# Nanobody variants against a bacterial putative nucleotidyltransferase

The target is a putative nucleotidyltransferase from bacteria: MNNTGLNNKYIEDINKIFAQYDQVEKVVLYGSRATGTYNERSDVDLVVFGENINRHIIIQIKNELEELNVPYLIDLIDYKTIDNENLVVHINRVGVEFYKKVTSDW

The starting nanobody, numbered sequentially like the target: QVQLQESGGGLVQAGGSLRLSCAASGRLDHFFQVGWYRQAPGKEREFVATIDLEGSTIYADSVKGRFTISRDNAKNTVYLQMNSLKPEDTAVYYCAAAYLVFKGESPTDADNYDYWGQGTQVTVSS

All structures and binding effects described here come from computation, with none measured in an experiment.

## CDR1 beside target Glu85

The first mutant carries Asp29Val in CDR1, where the binder's aspartate lies close to another negative charge, Glu85 on a target helix. The predicted effect is strongly negative relative to the starting design. The mutant cannot be placed reliably on the target, so there are no contacts to interpret. Removing the like charge is evidently not enough, and the β-branched, nonpolar valine may suit this loop poorly.

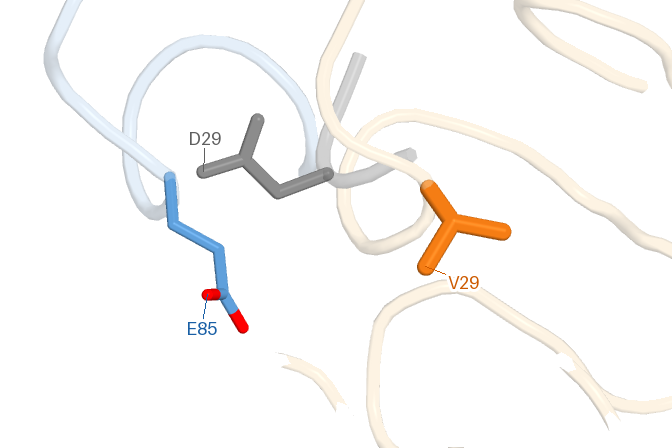
Asp29Val laid onto the starting pose near target Glu85, with the old side chain in gray, the new one in orange and the target residue in blue. The close-ups each come from a single predicted structure, whose polar contacts are dashed; the discussion ignores those that don't recur across predictions.

Asp29Ser replaces the same aspartate next to target Glu85. The modelled interface improves, and this mutant becomes the current lead. Serine rests against Glu85, probably relieving the charge repulsion while keeping a small, polar side chain in the loop, which valine does not.

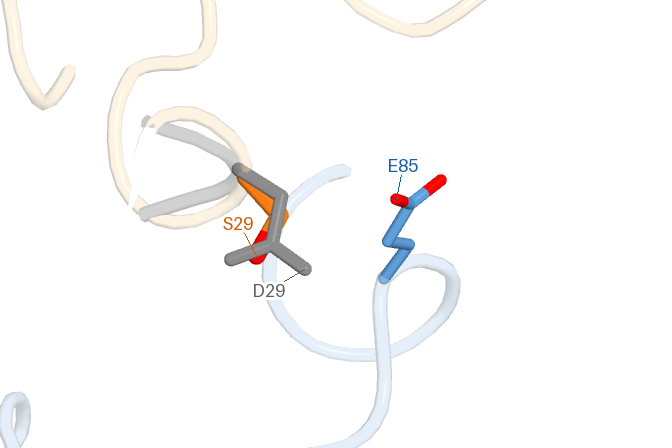
Asp29Ser beside target Glu85.

## CDR3 position 102 and the CDR2 contacts

Phe102Thr, made on the Ser29 design, replaces a CDR3 ring that lies against the target's strand residue Val28 and loop residue Gly95. The predicted effect is negative, so the edit is dropped. Threonine only grazes target Asn92, and it seems too short and polar to cover the surface under the ring.

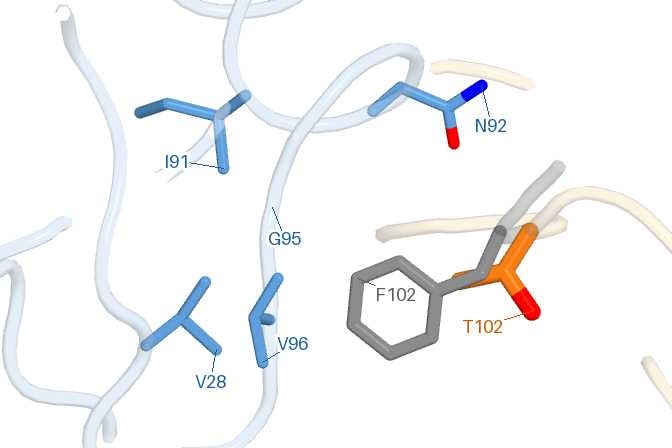
Phe102Thr with target Val28, Ile91, Asn92, Gly95 and Val96.

In CDR2, Leu53Ile alters a side chain that sits on Val88 and Val89 of a target helix. The modelled interface deteriorates, and Leu53 stays. Isoleucine contacts target Glu85 in place of the valines. The two isomers are similarly hydrophobic, so shape is the likely cause: branching next to the backbone may steer the side chain away from the nonpolar patch.

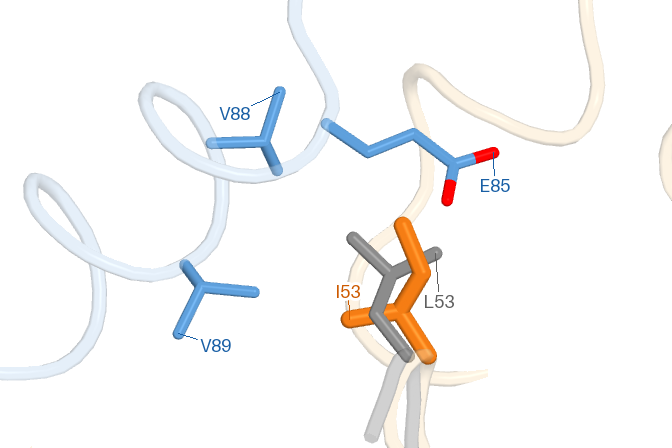
Leu53Ile with target Glu85, Val88 and Val89.

Glu54Asp shortens the neighbouring binder residue, which touches target Val89 and forms a salt bridge with target Arg93. Against the current lead, the predicted effect is negative. Aspartate keeps the bridge but no longer reaches Val89, and a separate salt bridge between binder Arg27 and target Asp83 disappears. Glutamate's extra methylene appears to supply packing that charge alone cannot replace.

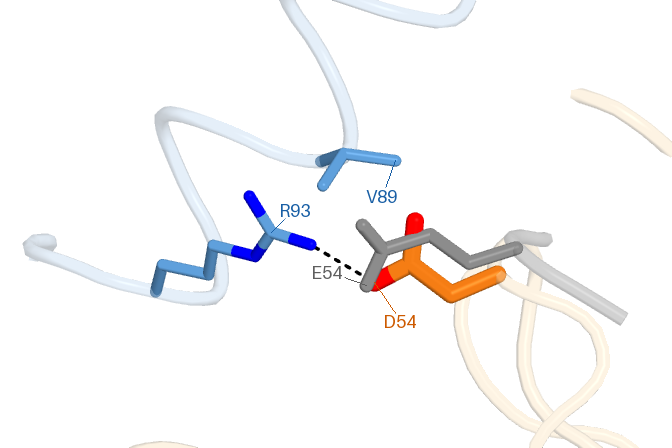
Glu54Asp with target Val89 and Arg93.

Leu53Val returns to the leucine that covers target Val88 and Val89. Here the modelled interface deteriorates sharply. No dependable binding pose emerges, so the explanation is tentative. Valine is β-branched like isoleucine and shorter too, and it may be even less able to reach the helix.

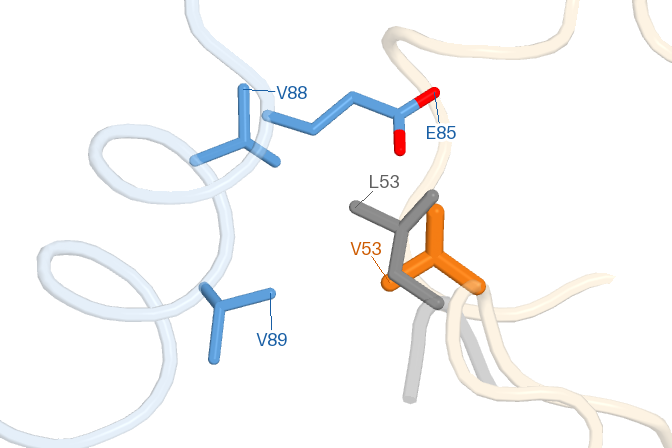
Leu53Val with target Glu85, Val88 and Val89.

## Around target Tyr79 and Asn92

His30Leu edits a CDR1 residue that leans on target Tyr79 and Lys80. The histidine also hydrogen-bonds to the backbone of target Ile82 and, through its own backbone, to Tyr79. The predicted effect is positive, and Leu30 joins Ser29 in the current lead. Leucine retains the backbone bond and the packing, and trades the hydrogen bond to Ile82 for a packing contact. Binder Arg27 meanwhile gives up its salt bridge with target Asp83 and bonds to the backbone of Lys80. A flexible aliphatic side chain probably fits this site more closely, though the shift at Arg27 may also contribute.

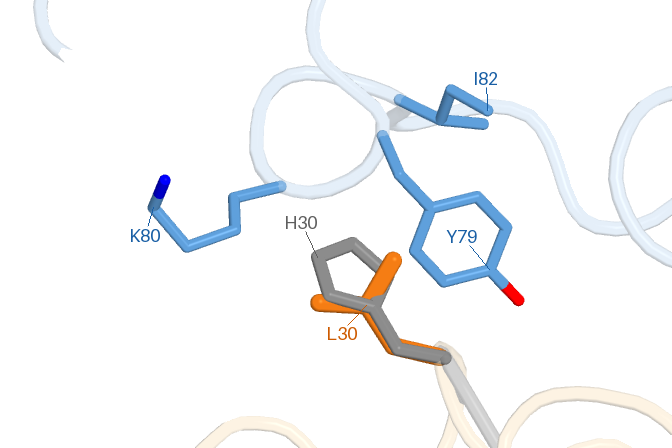
His30Leu with target Tyr79, Lys80 and Ile82.

Phe102Leu exchanges the CDR3 ring, which in the current lead touches target Val28, Asn92 and Gly95. The modelled interface improves, and the edit is carried forward with Ser29 and Leu30. Leucine stays against Asn92 and Gly95 but leaves Val28, while binder Leu100 picks up a contact with target Tyr79. The smaller side chain, still hydrophobic, may let the rest of CDR3 settle closer.

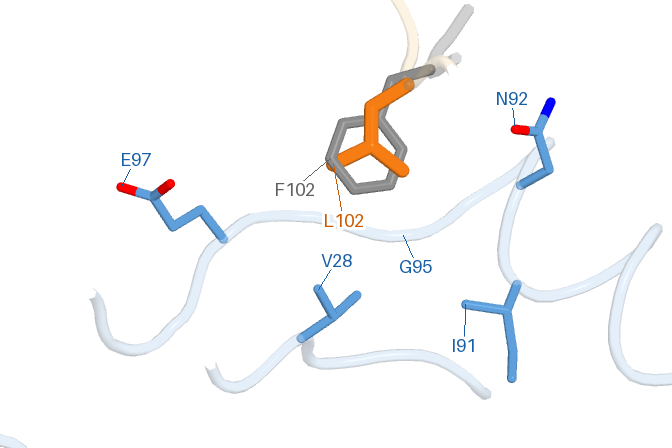
Phe102Leu with target Val28, Ile91, Asn92, Gly95 and Glu97.

One position earlier, Val101His changes a residue whose contact is a hydrogen bond from its backbone to target Asn92. The predicted effect is strongly negative, and valine is kept. The backbone bond survives, but binder Leu100 loses target Tyr79, while binder Glu54 gains a salt bridge to target Arg93 that the current lead lacks. The contacts of position 101 itself do not explain so large a change. Histidine may disturb the shape of the loop.

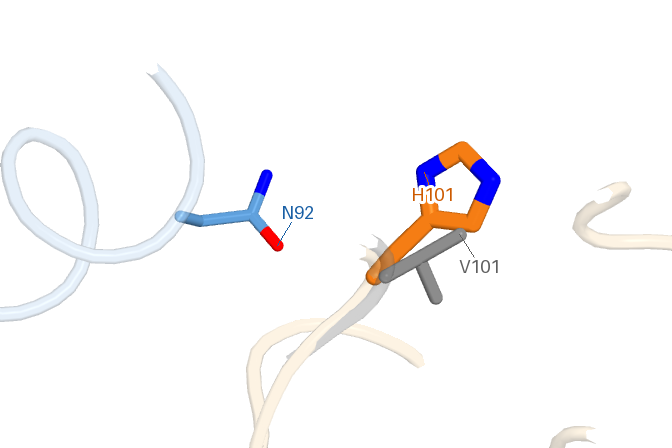
Val101His beside target Asn92.

Leu102Ser replaces the leucine lying against target Asn92 and Gly95. The modelled interface deteriorates. Serine makes no lasting contact with the target. As with threonine, a short hydroxyl-bearing side chain seems to offer too little reach and nonpolar surface here.

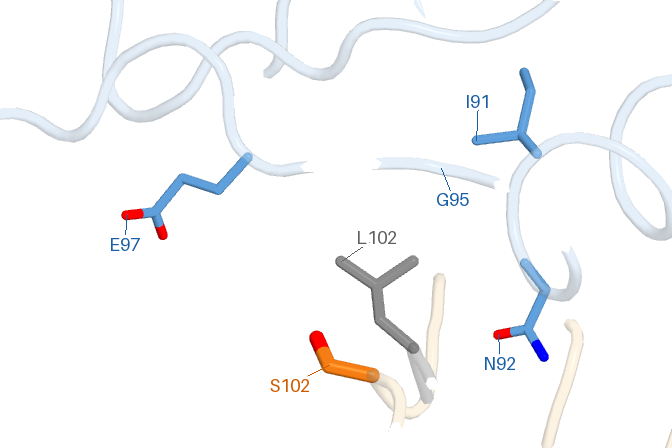
Leu102Ser with target Ile91, Asn92, Gly95 and Glu97.

Back in CDR1, Leu30Phe puts an aromatic ring where leucine meets target Tyr79, Lys80 and Ile82. This edit has a large negative predicted effect. Only the bond from its backbone to Tyr79 remains, and binder Arg27 loses its hydrogen bonds to the target backbone at Lys80 and Ile82. The rigid ring is probably too bulky for the site and displaces the nearby part of CDR1.

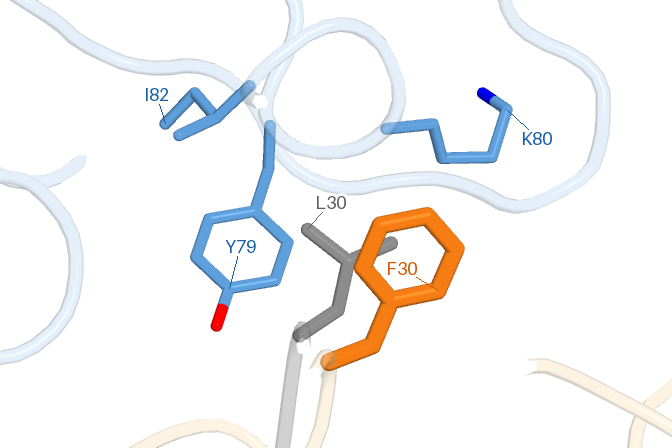
Leu30Phe with target Tyr79, Lys80 and Ile82.

With Leu102His, an imidazole takes the place of the leucine on target Asn92 and Gly95. The predicted effect is negative, so Leu102 remains. Histidine hydrogen-bonds to the backbone of Gly95 but gives up the packing. Binder Leu100 again loses target Tyr79, and binder Glu54 bridges to target Arg93. The new polar contacts apparently do not make up for the close nonpolar fit.

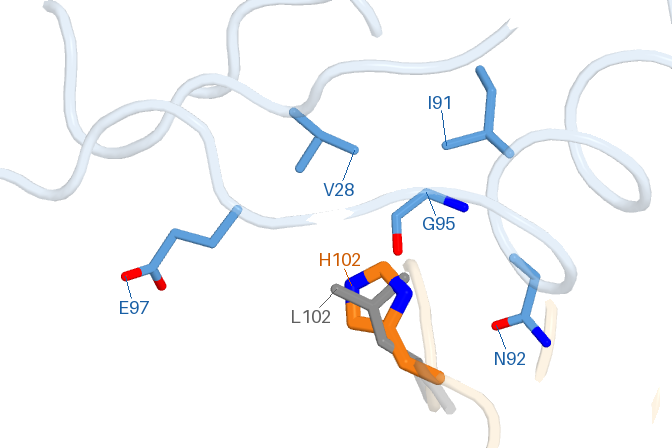
Leu102His with target Val28, Ile91, Asn92, Gly95 and Glu97.

## CDR3 against target Phe49

Leu100Trp enlarges a binder side chain that nestles among target Phe49, Tyr79, Ile91 and Asn92. The modelled interface deteriorates severely. Tryptophan lies against target Lys26, Val28, Asn92, Gly95 and Val96 and hydrogen-bonds to Asn92, but it has left Phe49, Tyr79 and Ile91. The indole is probably too large for that hydrophobic site, and the surface it finds nearby seems a poor substitute.

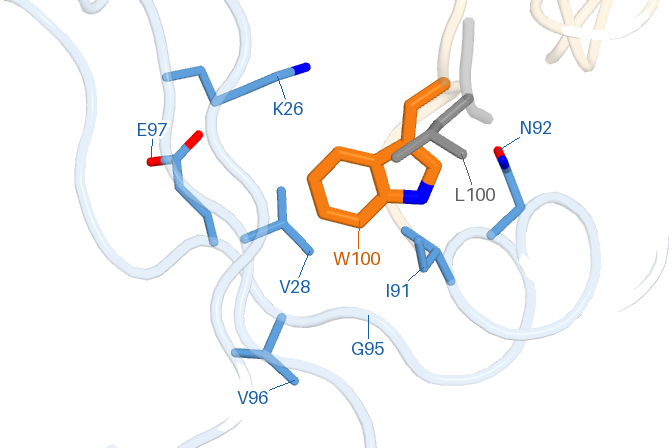
Leu100Trp with target Lys26, Val28, Ile91, Asn92, Gly95, Val96 and Glu97.

Tyr99Ile replaces a tyrosine that rests on target Phe49 and Tyr79 and whose backbone hydrogen-bonds to Tyr79. The predicted effect is negative by a wide margin. Isoleucine still touches both aromatic residues, but the backbone bond is gone, as is the contact of binder Leu100 with Tyr79. The salt bridge from binder Glu54 to target Arg93 appears again. Swapping a flat ring for a β-branched side chain may shift the CDR3 backbone out of position.

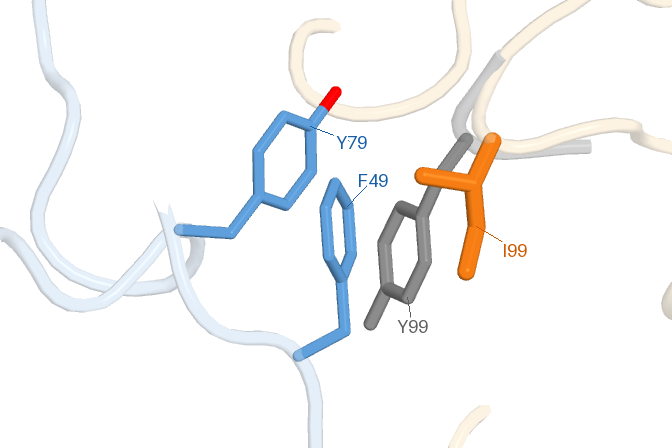
Tyr99Ile with target Phe49 and Tyr79.

Leu100Tyr places a phenol at the position that contacts target Phe49, Tyr79, Ile91 and Asn92. The modelled interface deteriorates greatly, and the current lead keeps its leucine. Tyrosine holds on to Phe49 and Asn92, touches target Val28 and Lys26, and hydrogen-bonds to that lysine, while binder Glu54 pairs with target Arg93. Like tryptophan, it loses Tyr79 and Ile91, which suggests that large aromatics cannot sit where leucine does.

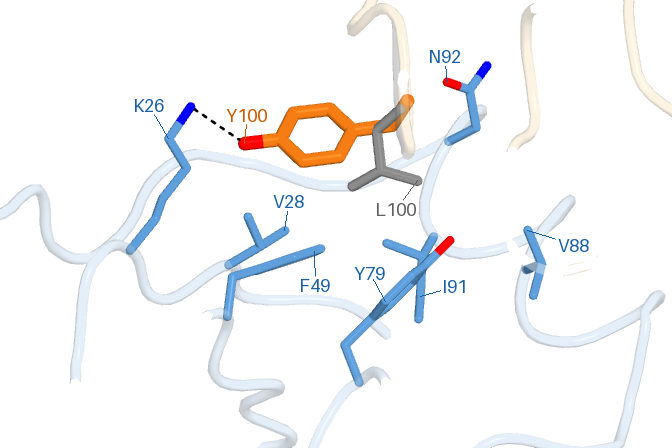
Leu100Tyr with target Lys26, Val28, Phe49, Tyr79, Val88, Ile91 and Asn92.

## CDR1 and CDR2 along target residues 80 to 93

Phe32Ile edits a CDR1 ring that lies on the target's helical Val89 and Asn92. The predicted effect is negative. Isoleucine keeps both contacts and adds target Val88, while binder Leu53 reaches target Glu85 and binder Glu54 bridges to target Arg93. These gains do not explain the result. The ring may fill the space more fully or support the binder's own loops.

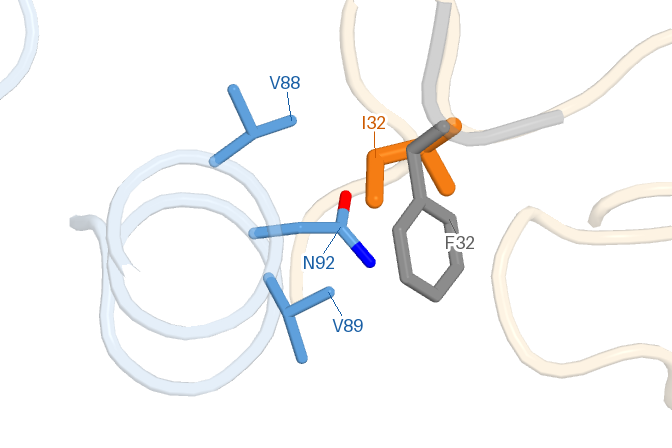
Phe32Ile with target Val88, Val89 and Asn92.

Leu53Asp swaps the CDR2 leucine on target Val88 and Val89 for an acidic residue. The modelled interface deteriorates steeply, and the mutant's placement on the target is uncertain. A carboxylate would be costly to bury against valines and could be repelled by nearby target Glu85. Taken with the isoleucine and valine mutants, this suggests that both leucine's shape and its nonpolar character matter.

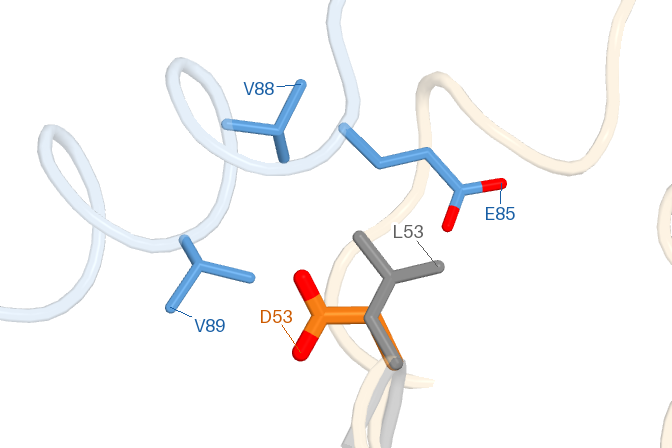
Leu53Asp laid onto the earlier design's pose, with target Glu85, Val88 and Val89.

Arg27Met replaces the CDR1 arginine that hydrogen-bonds to the target backbone at Lys80 and Ile82. Its predicted effect is negative, and arginine stays. Methionine merely brushes target Asp83. Although long and flexible, its side chain has no donors for backbone carbonyls, which probably accounts for the loss.

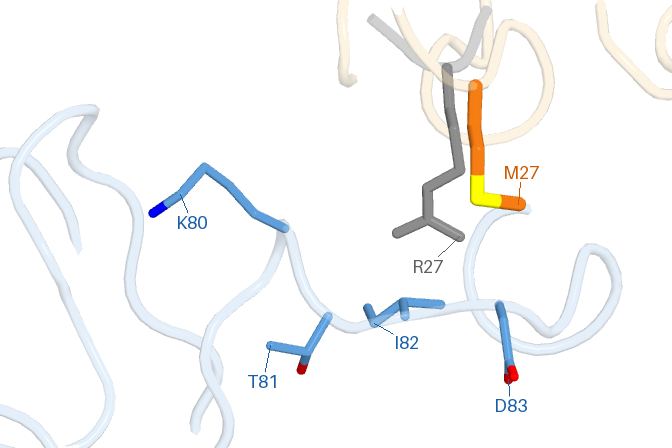
Arg27Met with target Lys80, Thr81, Ile82 and Asp83.

## The whole interface

The highest-ranked design combines Asp29Ser, His30Leu and Phe102Leu, and its modelled interface is confidently placed and greatly improved over the start. Its sequence is: QVQLQESGGGLVQAGGSLRLSCAASGRLSLFFQVGWYRQAPGKEREFVATIDLEGSTIYADSVKGRFTISRDNAKNTVYLQMNSLKPEDTAVYYCAAAYLVLKGESPTDADNYDYWGQGTQVTVSS

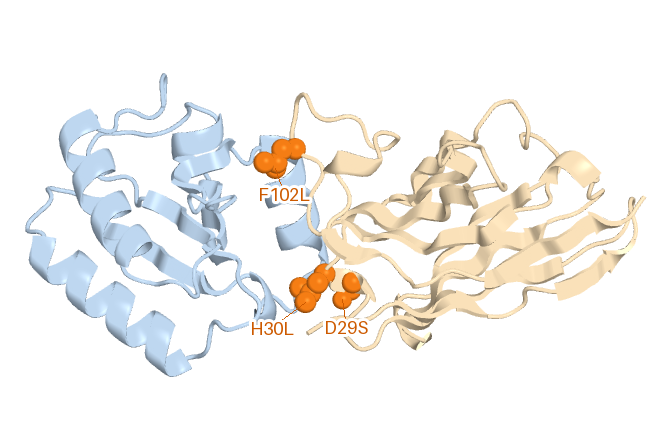
The final complex, with the target in pale blue, the binder in pale orange and the side chains from Asp29Ser, His30Leu and Phe102Leu as orange spheres.

The predictions favor a binder that covers this target's nonpolar surface with closely fitted side chains. In CDR3, that means tyrosine at 99 against target Phe49 and Tyr79, leucine at 100 reaching those residues and Ile91, and leucine at 102 over target Asn92 and Gly95. Valine is preferred to histidine at binder position 101, whose backbone bonds to Asn92. Along the target helix bearing Val88 and Val89, the favored binder residues are phenylalanine at 32, leucine at 53 and glutamate at 54.

Elsewhere in CDR1, the predictions favor leucine at 30 against target Tyr79, Lys80 and Ile82, and a long hydrogen-bond donor, arginine, at 27 for the adjacent target backbone. Position 29, beside target Glu85, does best with small, neutral, polar serine.

They disfavor acidic residues at binder positions 29 and 53, the β-branched replacements tried at 29, 32, 53 and 99, large rings at 30 and 100, and polar side chains at 102. An added hydrogen bond or salt bridge is a poor guide by itself: the bridge from binder Glu54 to target Arg93 appears in several lower-ranked mutants and is absent from the best design. Predicted binding appears to depend more on keeping the hydrophobic fit and the backbone hydrogen bonds around it.